# Redesigning an antibody Fv against a HAD family hydrolase

## The target and its site

The target is a HAD family hydrolase from Chloroflexota, possibly one domain of a longer protein. Enzymes of this family typically rely on a catalytic aspartate. The binder is an antibody Fv, a heavy and a light variable domain.

Target sequence: MIKNPRYPVVLFDWGDTVMYDDPTSTVPMVDWPSVRVVEGVADLLTYLKDSGRQMIIATSATVSDEDQVRAALRRAGIDSYFSKIYCFKNTGISKSEAYYRHILKDLNIPASDVLMVGDSFPRDVQAANMAGIYAVWFSEVSDETLKGKLYTTVHSMQELQALFKSWDKK

Starting heavy and light chains: VH: EVQLVQSGAEVKKPGASVKVSCEASGYTSTRGPINWVRQATGQGPEWMGWMMLKRDRAGYAQKFQGRVTLTGDTSISTAYMELSSLRSEDTAVYYCARLLNGKGPGGYYGDSLWGRGTLVTVSS VL: DIVMTQSPSILSASVGDRVTITCRASQTIDDDLAWYQQKPAEAPKLLIYKASSLQSGVPSRFSGSGSGTEFTLTISSLQPDDFGIYYCQQYYKYPWNFGQGTKVEIK

Here is the predicted structure of the unmutated complex.
Amino acid sequence: MIKNPRYPVVLFDWGDTVMYDDPTSTVPMVDWPSVRVVEGVADLLTYLKDSGRQMIIATSATVSDEDQVRAALRRAGIDSYFSKIYCFKNTGISKSEAYYRHILKDLNIPASDVLMVGDSFPRDVQAANMAGIYAVWFSEVSDETLKGKLYTTVHSMQELQALFKSWDKK
Amino acid sequence: EVQLVQSGAEVKKPGASVKVSCEASGYTSTRGPINWVRQATGQGPEWMGWMMLKRDRAGYAQKFQGRVTLTGDTSISTAYMELSSLRSEDTAVYYCARLLNGKGPGGYYGDSLWGRGTLVTVSS
Amino acid sequence: DIVMTQSPSILSASVGDRVTITCRASQTIDDDLAWYQQKPAEAPKLLIYKASSLQSGVPSRFSGSGSGTEFTLTISSLQPDDFGIYYCQQYYKYPWNFGQGTKVEIK
Repeated sequence: MIKNPRYPVVLFDWGDTVMYDDPTSTVPMVDWPSVRVVEGVADLLTYLKDSGRQMIIATSATVSDEDQVRAALRRAGIDSYFSKIYCFKNTGISKSEAYYRHILKDLNIPASDVLMVGDSFPRDVQAANMAGIYAVWFSEVSDETLKGKLYTTVHSMQELQALFKSWDKK
Repeated sequence: EVQLVQSGAEVKKPGASVKVSCEASGYTSTRGPINWVRQATGQGPEWMGWMMLKRDRAGYAQKFQGRVTLTGDTSISTAYMELSSLRSEDTAVYYCARLLNGKGPGGYYGDSLWGRGTLVTVSS
Repeated sequence: DIVMTQSPSILSASVGDRVTITCRASQTIDDDLAWYQQKPAEAPKLLIYKASSLQSGVPSRFSGSGSGTEFTLTISSLQPDDFGIYYCQQYYKYPWNFGQGTKVEIK
């Protein structure tokens, strides 16, 4: 366990960040024939848990409610890593600055304690940055190495784990 | 200057496979996947999938999963599209292309780069 | 999949006419919409990106508008070189679907 880790609260997008999405489906992921975890996510979640960090799902999913998201995570054996799930059905808010400010208010924590991981630059990086939340753009489909004041880019969960490890070394 | 150079036209029989190459000549700092798009005569373009050469990763349109394999060779900056179990309906021009991406900032700066196309004719 | 539907399918017009083509998305795509022109035996050529931004080298008679689910391409004064097929394409979410096309032909 890391004493006072940088970004003690980590928000994860769900689709194409933690679990692979199927944009053609109108059925909740829990009811699919099979579910798939993004490569390297399980190892990352173990590392973050052992570091004492809180992990939370922050999704814009509209087909699945909170219980269905949790059940899908359970099918993949990773539900116990996530202490909370924010989705459209339990917030009433689509991903935007307001969505992330709602999460900060509900958790009663400063934006400086939070990091957001997601695959959509507008919804997971820009919107989080507008709320003062540091973001990691998880882009498997790009070689872009973009970095800004409140964000950086990784192309694999192994790169993300290395980033947390580098912060934890000090 | 970046160019996408495709292999030549192919004539195939039903049941065969075809492999089309796409070389990104001049490609040194351009980033993003190589997309594959096909177009049958009188039809709109149809996106097939993408290939990230540097990550050796591909994504597929659901319609083509199981019949298309996208691969690449980073040492020669070349992407490949292989389509198996060919049918007459697969007769089309096959393009490799860089396309805009809404999940990135600025959508690749208006980056739209298309190969000249490879005609694949499937006939008995 | 995000379905892109163009109208009309065929548009007959004369040189000098103002031409408008509509593209509808089955769900919001914000402004992640491109317009292409395709001539016979050629690859599609990008005209408009981000719904309204004119690509470099494209004549100013081309313009785009719209956001969310409704988009238009306008040619203010049709020229002989503008006859061909026009496609919209969304790049909001994979798969990168195209519209079925609008053929602009001489009247």

Numbering is sequential along each chain shown, not a standard antibody scheme.

The site is strongly acidic. D16, D21, D22, E39, D119, E140, D143 and E144 all belong to it, with R36 as the one basic residue. Among them lies a greasier surface formed by Y20, P23, F121, P122, W137, V141 and L146. A binder here needs positive charge for the acids and nonpolar or aromatic side chains for the rest.

Structures and binding effects alike were computed, not measured, so each effect below is a prediction. The starting design had no pose reliable enough to interpret. Each variant was built on the running best, the strongest design so far.

## Heavy P105I

For the P105I variant, the interface with the target was predicted to bind about as well as before. The swap exchanged a rigid proline in CDR-H3 for a flexible, branched isoleucine, both nonpolar. Neither design had a dependable pose, so contacts cannot explain the result. P105 stayed, and the starting design remained the running best.

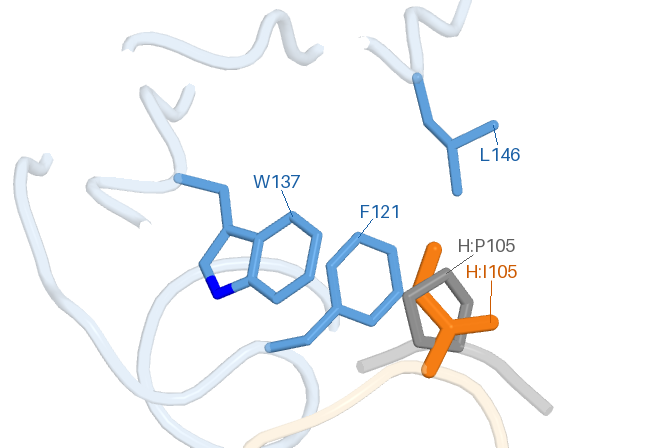
Heavy P105I, with the old side chain in gray, the new one in orange and target residues F121, W137 and L146 in blue. Only one of the repeated predictions is pictured each time, with dashes for its possible hydrogen bonds; a bond that most other predictions lack is treated as absent in the text.

## Heavy L100P and G102P

Tried together, L100P and G102P in CDR-H3 made binding to the target rise by a large margin, per model. P100 made no lasting contact with the target, and P102 only grazed the target's S120 and P122. The contacts alone therefore explain little. One possible reason is that two prolines stiffened the loop, but the swaps were not separated, so neither earns the credit. Both were carried forward in a new running best.

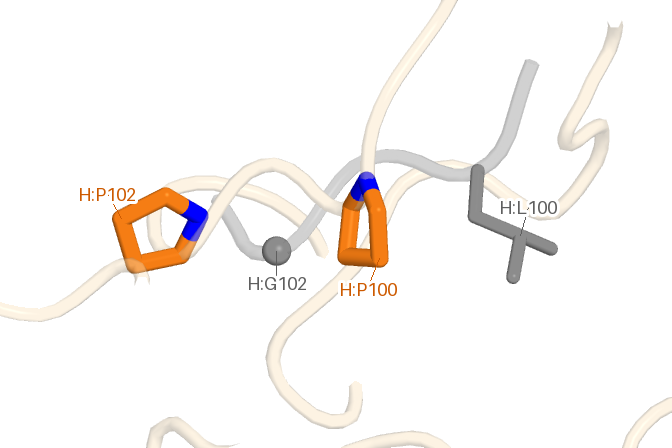
Heavy L100P and G102P, with no target residue close enough to be drawn.

## Heavy T30K and light Y94S

What was modeled in this case was T30K in CDR-H1 with Y94S in CDR-L3, and the pair appeared to impair binding to the target severely. K30 settled against the target's D143, and heavy K54 formed a salt bridge with the same residue. Heavy R31, however, lost its own salt bridge there, and heavy R57 lost a hydrogen bond to the backbone of D21. On the light chain, S94 still lay against P23 and T24, but probably covered them less well than the larger, aromatic tyrosine. The running best kept T30 and Y94.

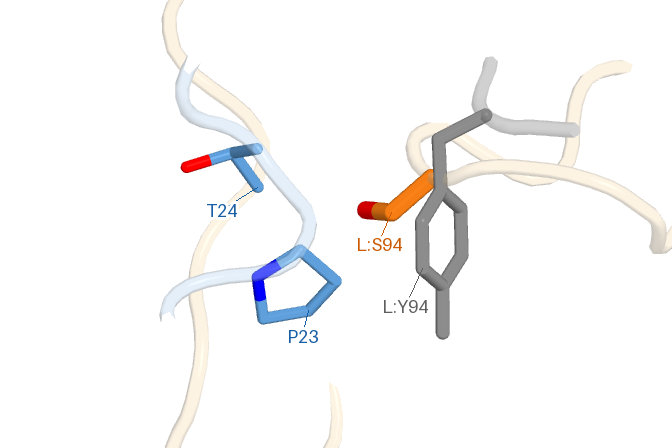
Light Y94S beside target residues P23 and T24.

## Heavy N101D

Comment attached to N101D, a swap in CDR-H3: it seemed to hurt binding in the prediction. Neither N101 nor D101 held a lasting contact with the target, so the effect was indirect. Around it, R31 lost its salt bridge with D143 and R57 lost one with D16, ending up near the target's R36, a like charge. The added negative charge may simply have suited an acidic site poorly. N101 was retained.

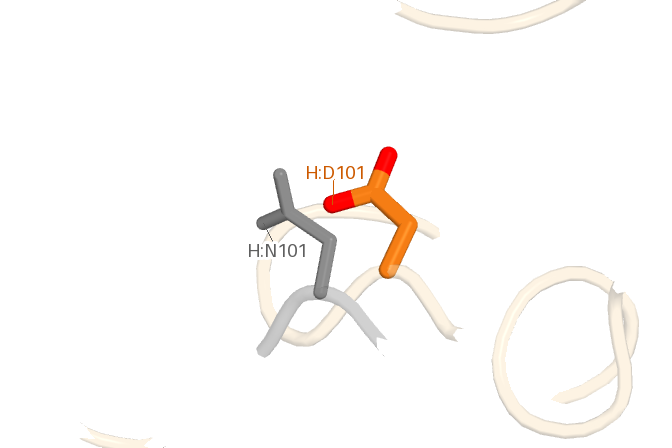
Heavy N101D, with no target residue close enough to be drawn.

## Heavy R57K and light Y94N

For the variant with R57K in CDR-H2 and Y94N in CDR-L3, the interface with the target was predicted to bind far worse. In the running best, R57 formed a salt bridge with D16, lay against Y20 and hydrogen-bonded to the backbone of D21, while Y94 covered P23 and T24. The variant had no trustworthy pose, so what replaced those contacts is unknown. Lysine keeps the positive charge, which hints that charge alone may not do arginine's job, though the Y94 change clouds that reading. Neither swap was kept.

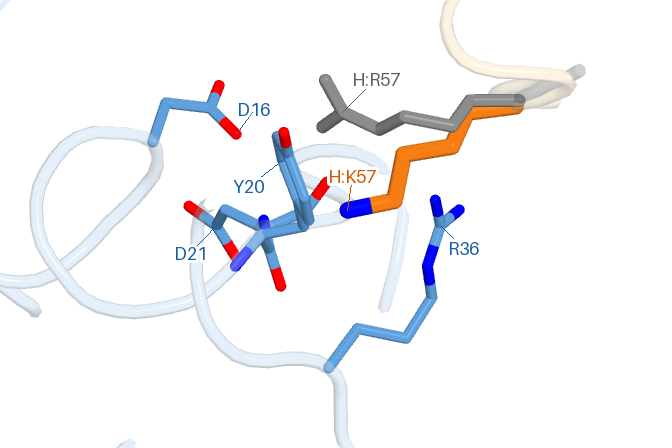
Heavy R57K, with the variant laid onto the earlier design's pose, near target residues D16, Y20, D21 and R36.

## Heavy R31K and G59D

Tried R31K in CDR-H1 with G59D in CDR-H2; binding to the target dropped, per model. The pose shifted. R31 had paired with D143 in a salt bridge, whereas K31 only brushed S142, D143 and E144. G59 had lightly touched D22 and T24, and D59 made no lasting contact. Heavy R55 also lost its salt bridge with E39. An aspartate beside the target's D22 would be expected to meet like charge, but the shift leaves the cause open. R31 and G59 stayed.

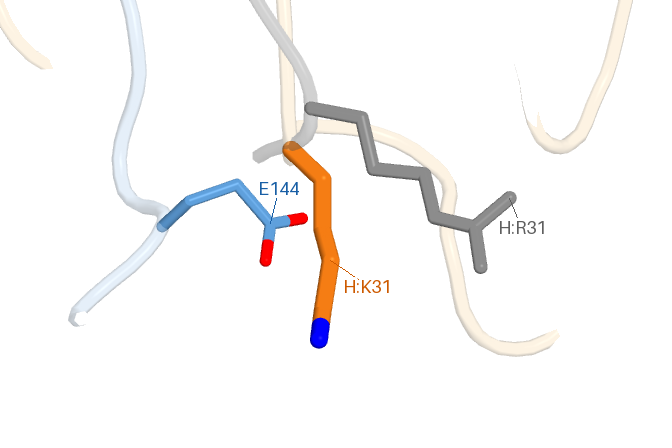
Heavy R31K, with the old binder laid onto the new pose, near target residue E144.

## Heavy G104L

What was modeled in this case was G104L, at the CDR-H3 position just before P105, and it appeared to enhance binding to the target. G104 had made only slight contact with F121, P122 and W137. L104 lay firmly against W137 and V141. The likely reason is plain: glycine has no side chain to offer a nonpolar surface, and leucine does. As the only swap in this variant, it accounts for the predicted gain. L104 joined the running best.

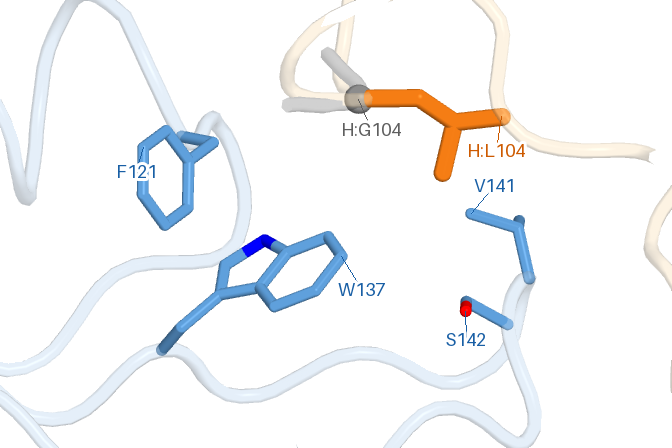
Heavy G104L beside target residues F121, W137, V141 and S142.

## Heavy P102I and L104Y

Comment attached to P102I with L104Y, both in CDR-H3: together they seemed to hurt binding badly, as predicted. I102 kept light contact with S120 and P122 and added R123. Y104 still lay against W137 but no longer against V141. There were gains too, with R31 forming a salt bridge with E144 and heavy W50 resting on P23, yet they did not compensate. Losing a rigid proline may have mattered, as may the bulkier, more polar tyrosine; the pair cannot say which. P102 and L104 stayed.

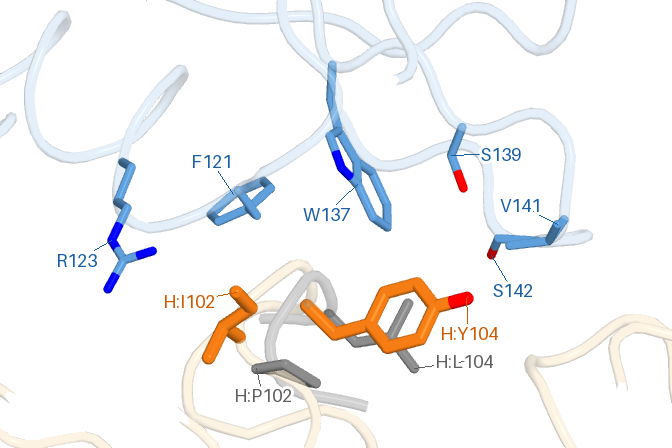
Heavy P102I and L104Y near target residues F121, R123, W137, S139, V141 and S142.

## Heavy R57V and G59H

For the variant with R57V and G59H, both in CDR-H2, the interface with the target was predicted to bind far worse. V57 held no lasting contact, so the salt bridge with D16, the contact with Y20 and the hydrogen bond to the D21 backbone all disappeared. H59 did rest against P23. Heavy R55 lost its contact with Y20 and its salt bridge with E39. Valine cannot pair with an acid, a probable part of the loss, though G59H changed as well. R57 and G59 were kept.

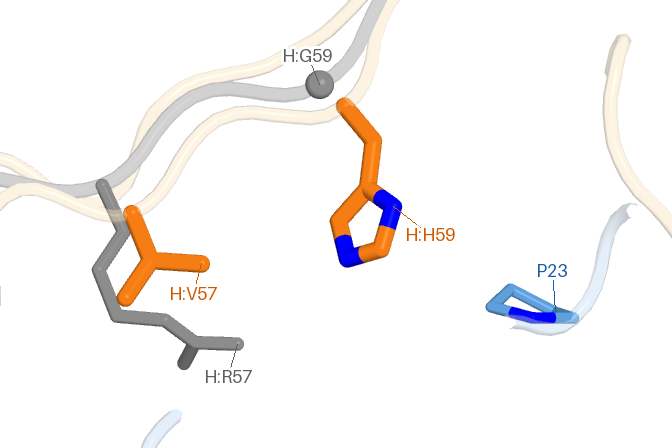
Heavy R57V and G59H, with the old binder laid onto the new pose, near target residue P23.

## Heavy R31S and P33N

Tried R31S with P33N, both in CDR-H1; binding to the target held about steady, per model. In this running best, R31 only lightly touched V141 and D143. S31 hydrogen-bonded to D143, N33 kept the slight contact with V141 that P33 had made, and the backbone of G32 formed a hydrogen bond with the backbone of V141. The new polar contacts may have offset the lost positive charge. With no clear advantage, the variant was set aside, and R31 and P33 stayed.

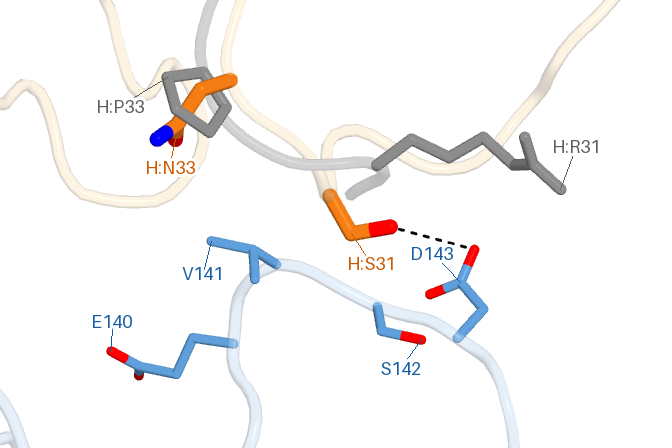
Heavy R31S and P33N near target residues E140, V141, S142 and D143.

## Heavy D56E and light Y94D

What was modeled in this case was D56E in CDR-H2 with Y94D in CDR-L3, and the pair appeared to impair binding to the target. D56 had lightly touched R36; E56, with the same charge on a longer side chain, held no lasting contact. D94 stayed against P23 but lost T24. The backbone of R55 also lost its hydrogen bond to R36. A small, charged aspartate is a poor stand-in for an aromatic ring on P23, which may explain part of the drop. Both original residues were kept.

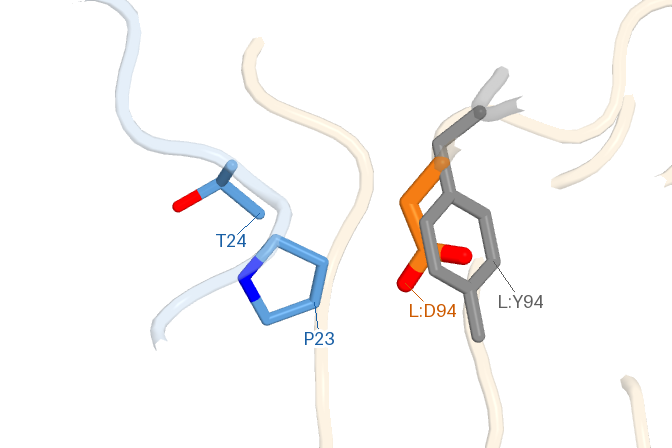
Light Y94D beside target residues P23 and T24.

## Heavy T30P and D56P

Comment attached to T30P in CDR-H1 with D56P in CDR-H2: the pair seemed to hurt binding, by prediction. P30 only grazed D143, and P56 lost the light contact D56 had made with R36. K54 gained a salt bridge with D143 and R57 one with E140, but R55 lost its hydrogen bond to Y20, its wider contact with that residue and its backbone hydrogen bond to R36. Proline's rigidity may have disturbed CDR-H2, though the contacts do not prove it. T30 and D56 stayed.

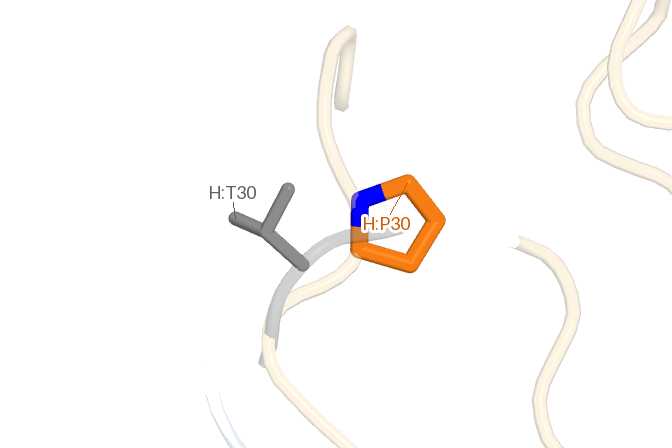
Heavy T30P, with the old binder laid onto the new pose and no target residue close enough to be drawn.

## Heavy T28A and Y108R

For the variant with T28A in CDR-H1 and Y108R in CDR-H3, the interface with the target was predicted to bind worse. That is instructive, because R108 gained a salt bridge with E144 where Y108 had made no lasting contact. A28 merely grazed D143. Meanwhile, R55 lost its contact with Y20 and its backbone hydrogen bond to R36. The new charge pair may not have repaid those losses. T28 and Y108 were kept.

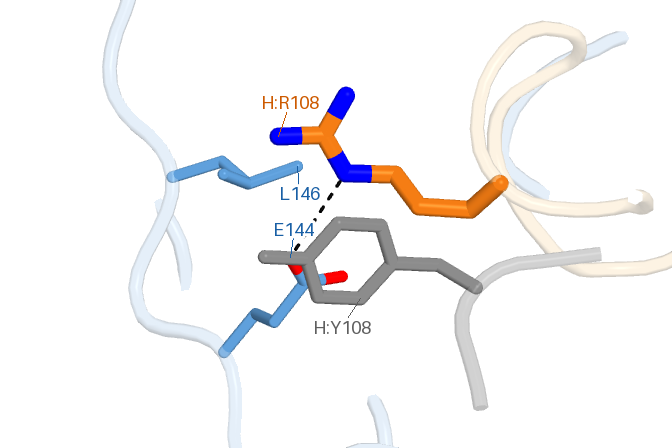
Heavy Y108R near target residues E144 and L146.

## Heavy M52D

Tried M52D in CDR-H2; binding to the target dropped, per model. M52 had lain against E140, while D52 only skimmed V141. R55 lost its hydrogen bond to Y20, its backbone hydrogen bond to R36 and its salt bridge with E39. Putting an acid near E140 probably brought like charges together. This was a lone swap, so the predicted loss traces to it. M52 stayed.

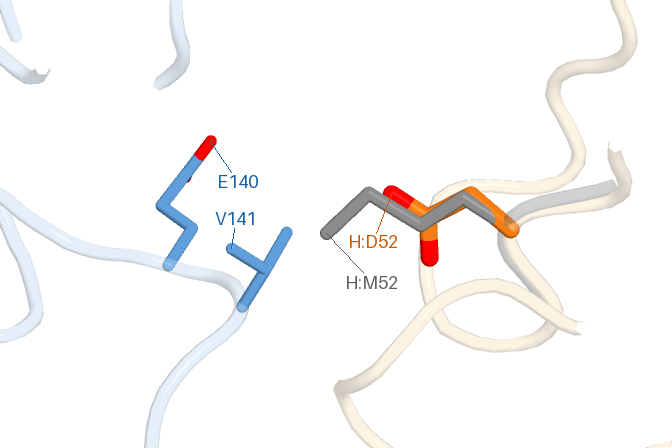
Heavy M52D near target residues E140 and V141.

## Heavy G32Q and A58T

What was modeled in this case was G32Q in CDR-H1 with A58T in CDR-H2, and the pair appeared to enhance binding to the target. G32 had only light contact with E140 and V141. Q32 lay against V141, and its side chain hydrogen-bonded to that residue's backbone. T58 added a slight touch on D22, where A58 had made no lasting contact. Q32 gained more contact, but the swaps were never separated. Both entered the new running best.

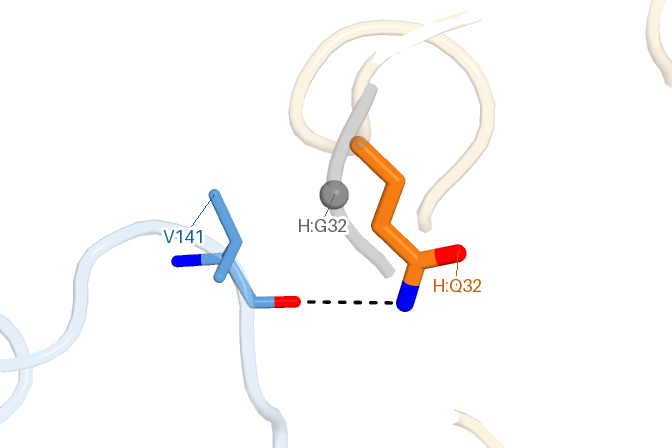
Heavy G32Q beside target residue V141.

## Heavy R31H and light Y94Q

Comment attached to R31H in CDR-H1 with Y94Q in CDR-L3: together they seemed to hurt binding, as modeled. R31 had formed a salt bridge with D143 and a hydrogen bond to the backbone of E140. H31 kept a hydrogen bond to D143 but not the salt bridge. Q94 touched P23 but no longer T24, and Q32 lost its contacts with V141. Histidine is less reliably charged than arginine, and glutamine lacks tyrosine's ring; either could have contributed. R31 and Y94 stayed.

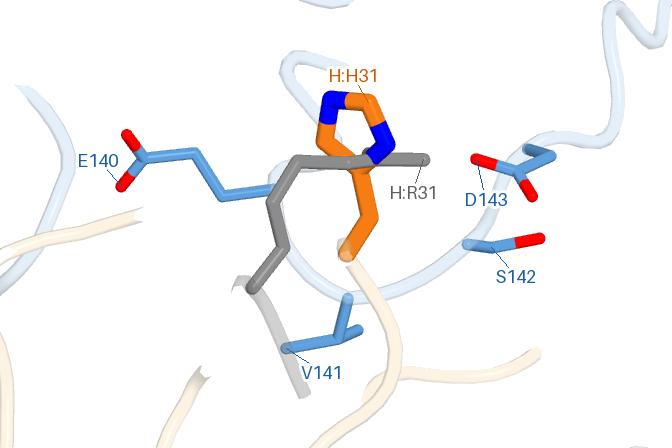
Heavy R31H near target residues E140, V141, S142 and D143.

## Light Y94I

For the Y94I variant, the interface with the target was predicted to bind far worse. I94 still lay against P23 and T24, so the loss was not one of simple contact. Isoleucine is nonpolar but not aromatic, which suggests that the ring itself matters here. On the heavy chain, R31 lost its hydrogen bond to the E140 backbone, Q32 its hydrogen bond to the V141 backbone, and R55 its hydrogen bond to Y20. Y94 was retained.

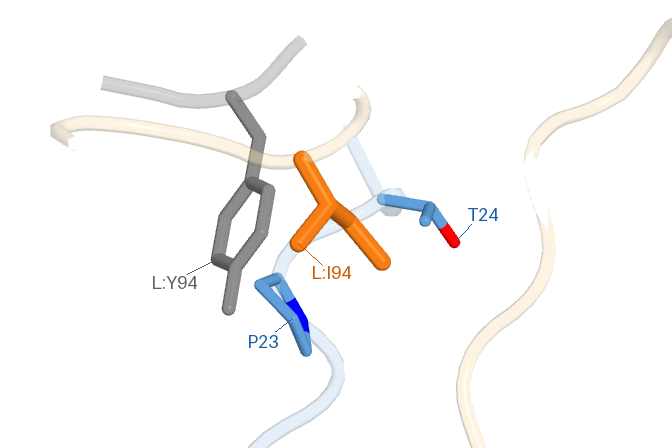
Light Y94I beside target residues P23 and T24.

## The overall best

The best design overall was the running best carrying heavy L100P, G102P, G104L, G32Q and A58T, with the light chain unchanged. It was predicted to bind far better than the start, through an interface modeled with confidence.

Final heavy and light chains: VH: EVQLVQSGAEVKKPGASVKVSCEASGYTSTRQPINWVRQATGQGPEWMGWMMLKRDRTGYAQKFQGRVTLTGDTSISTAYMELSSLRSEDTAVYYCARLPNPKLPGGYYGDSLWGRGTLVTVSS VL: DIVMTQSPSILSASVGDRVTITCRASQTIDDDLAWYQQKPAEAPKLLIYKASSLQSGVPSRFSGSGSGTEFTLTISSLQPDDFGIYYCQQYYKYPWNFGQGTKVEIK

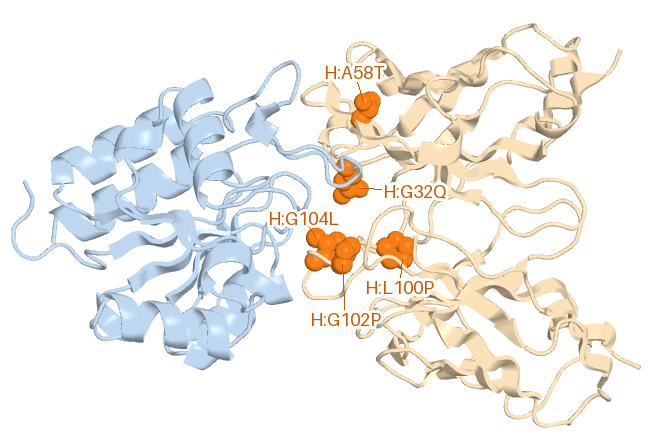
The whole final complex, with the target in pale blue, the binder in pale orange and the side chains that differ from the start as orange spheres.

## What this target wants from a binder

The predictions favor arginine and lysine facing the acids. In the final model, heavy R57 pairs with D16, R55 with E39 and E140, and K103 with D16 and D119. Replacing R57 with lysine or valine went with large predicted losses, though each time alongside another swap. R55 and K103 were never varied, so their importance is inferred from contacts; several weaker variants did lose R55 contacts.

Heavy 31 looks more tolerant. Arginine pairs with D143 there, and lysine and histidine came with losses, but serine, paired with P33N, roughly broke even.

At the tip of CDR-H3, the predictions favor a nonpolar side chain at heavy 104, where leucine meets W137. P105 rests against F121, W137 and L146. The prolines at 100 and 102 came with a large gain, but as a pair. At heavy 32, glutamine suits V141, with some doubt because A58T came with it.

Light 94 favors tyrosine against P23 and T24. Serine, asparagine, aspartate, glutamine and isoleucine all accompanied losses, and isoleucine did so alone.

Two things are best avoided. The first is extra acid facing this site: N101D and M52D each lowered predicted binding on their own. The second is counting a new salt bridge as a gain by itself, since Y108R, combined with T28A, made one and still fell behind.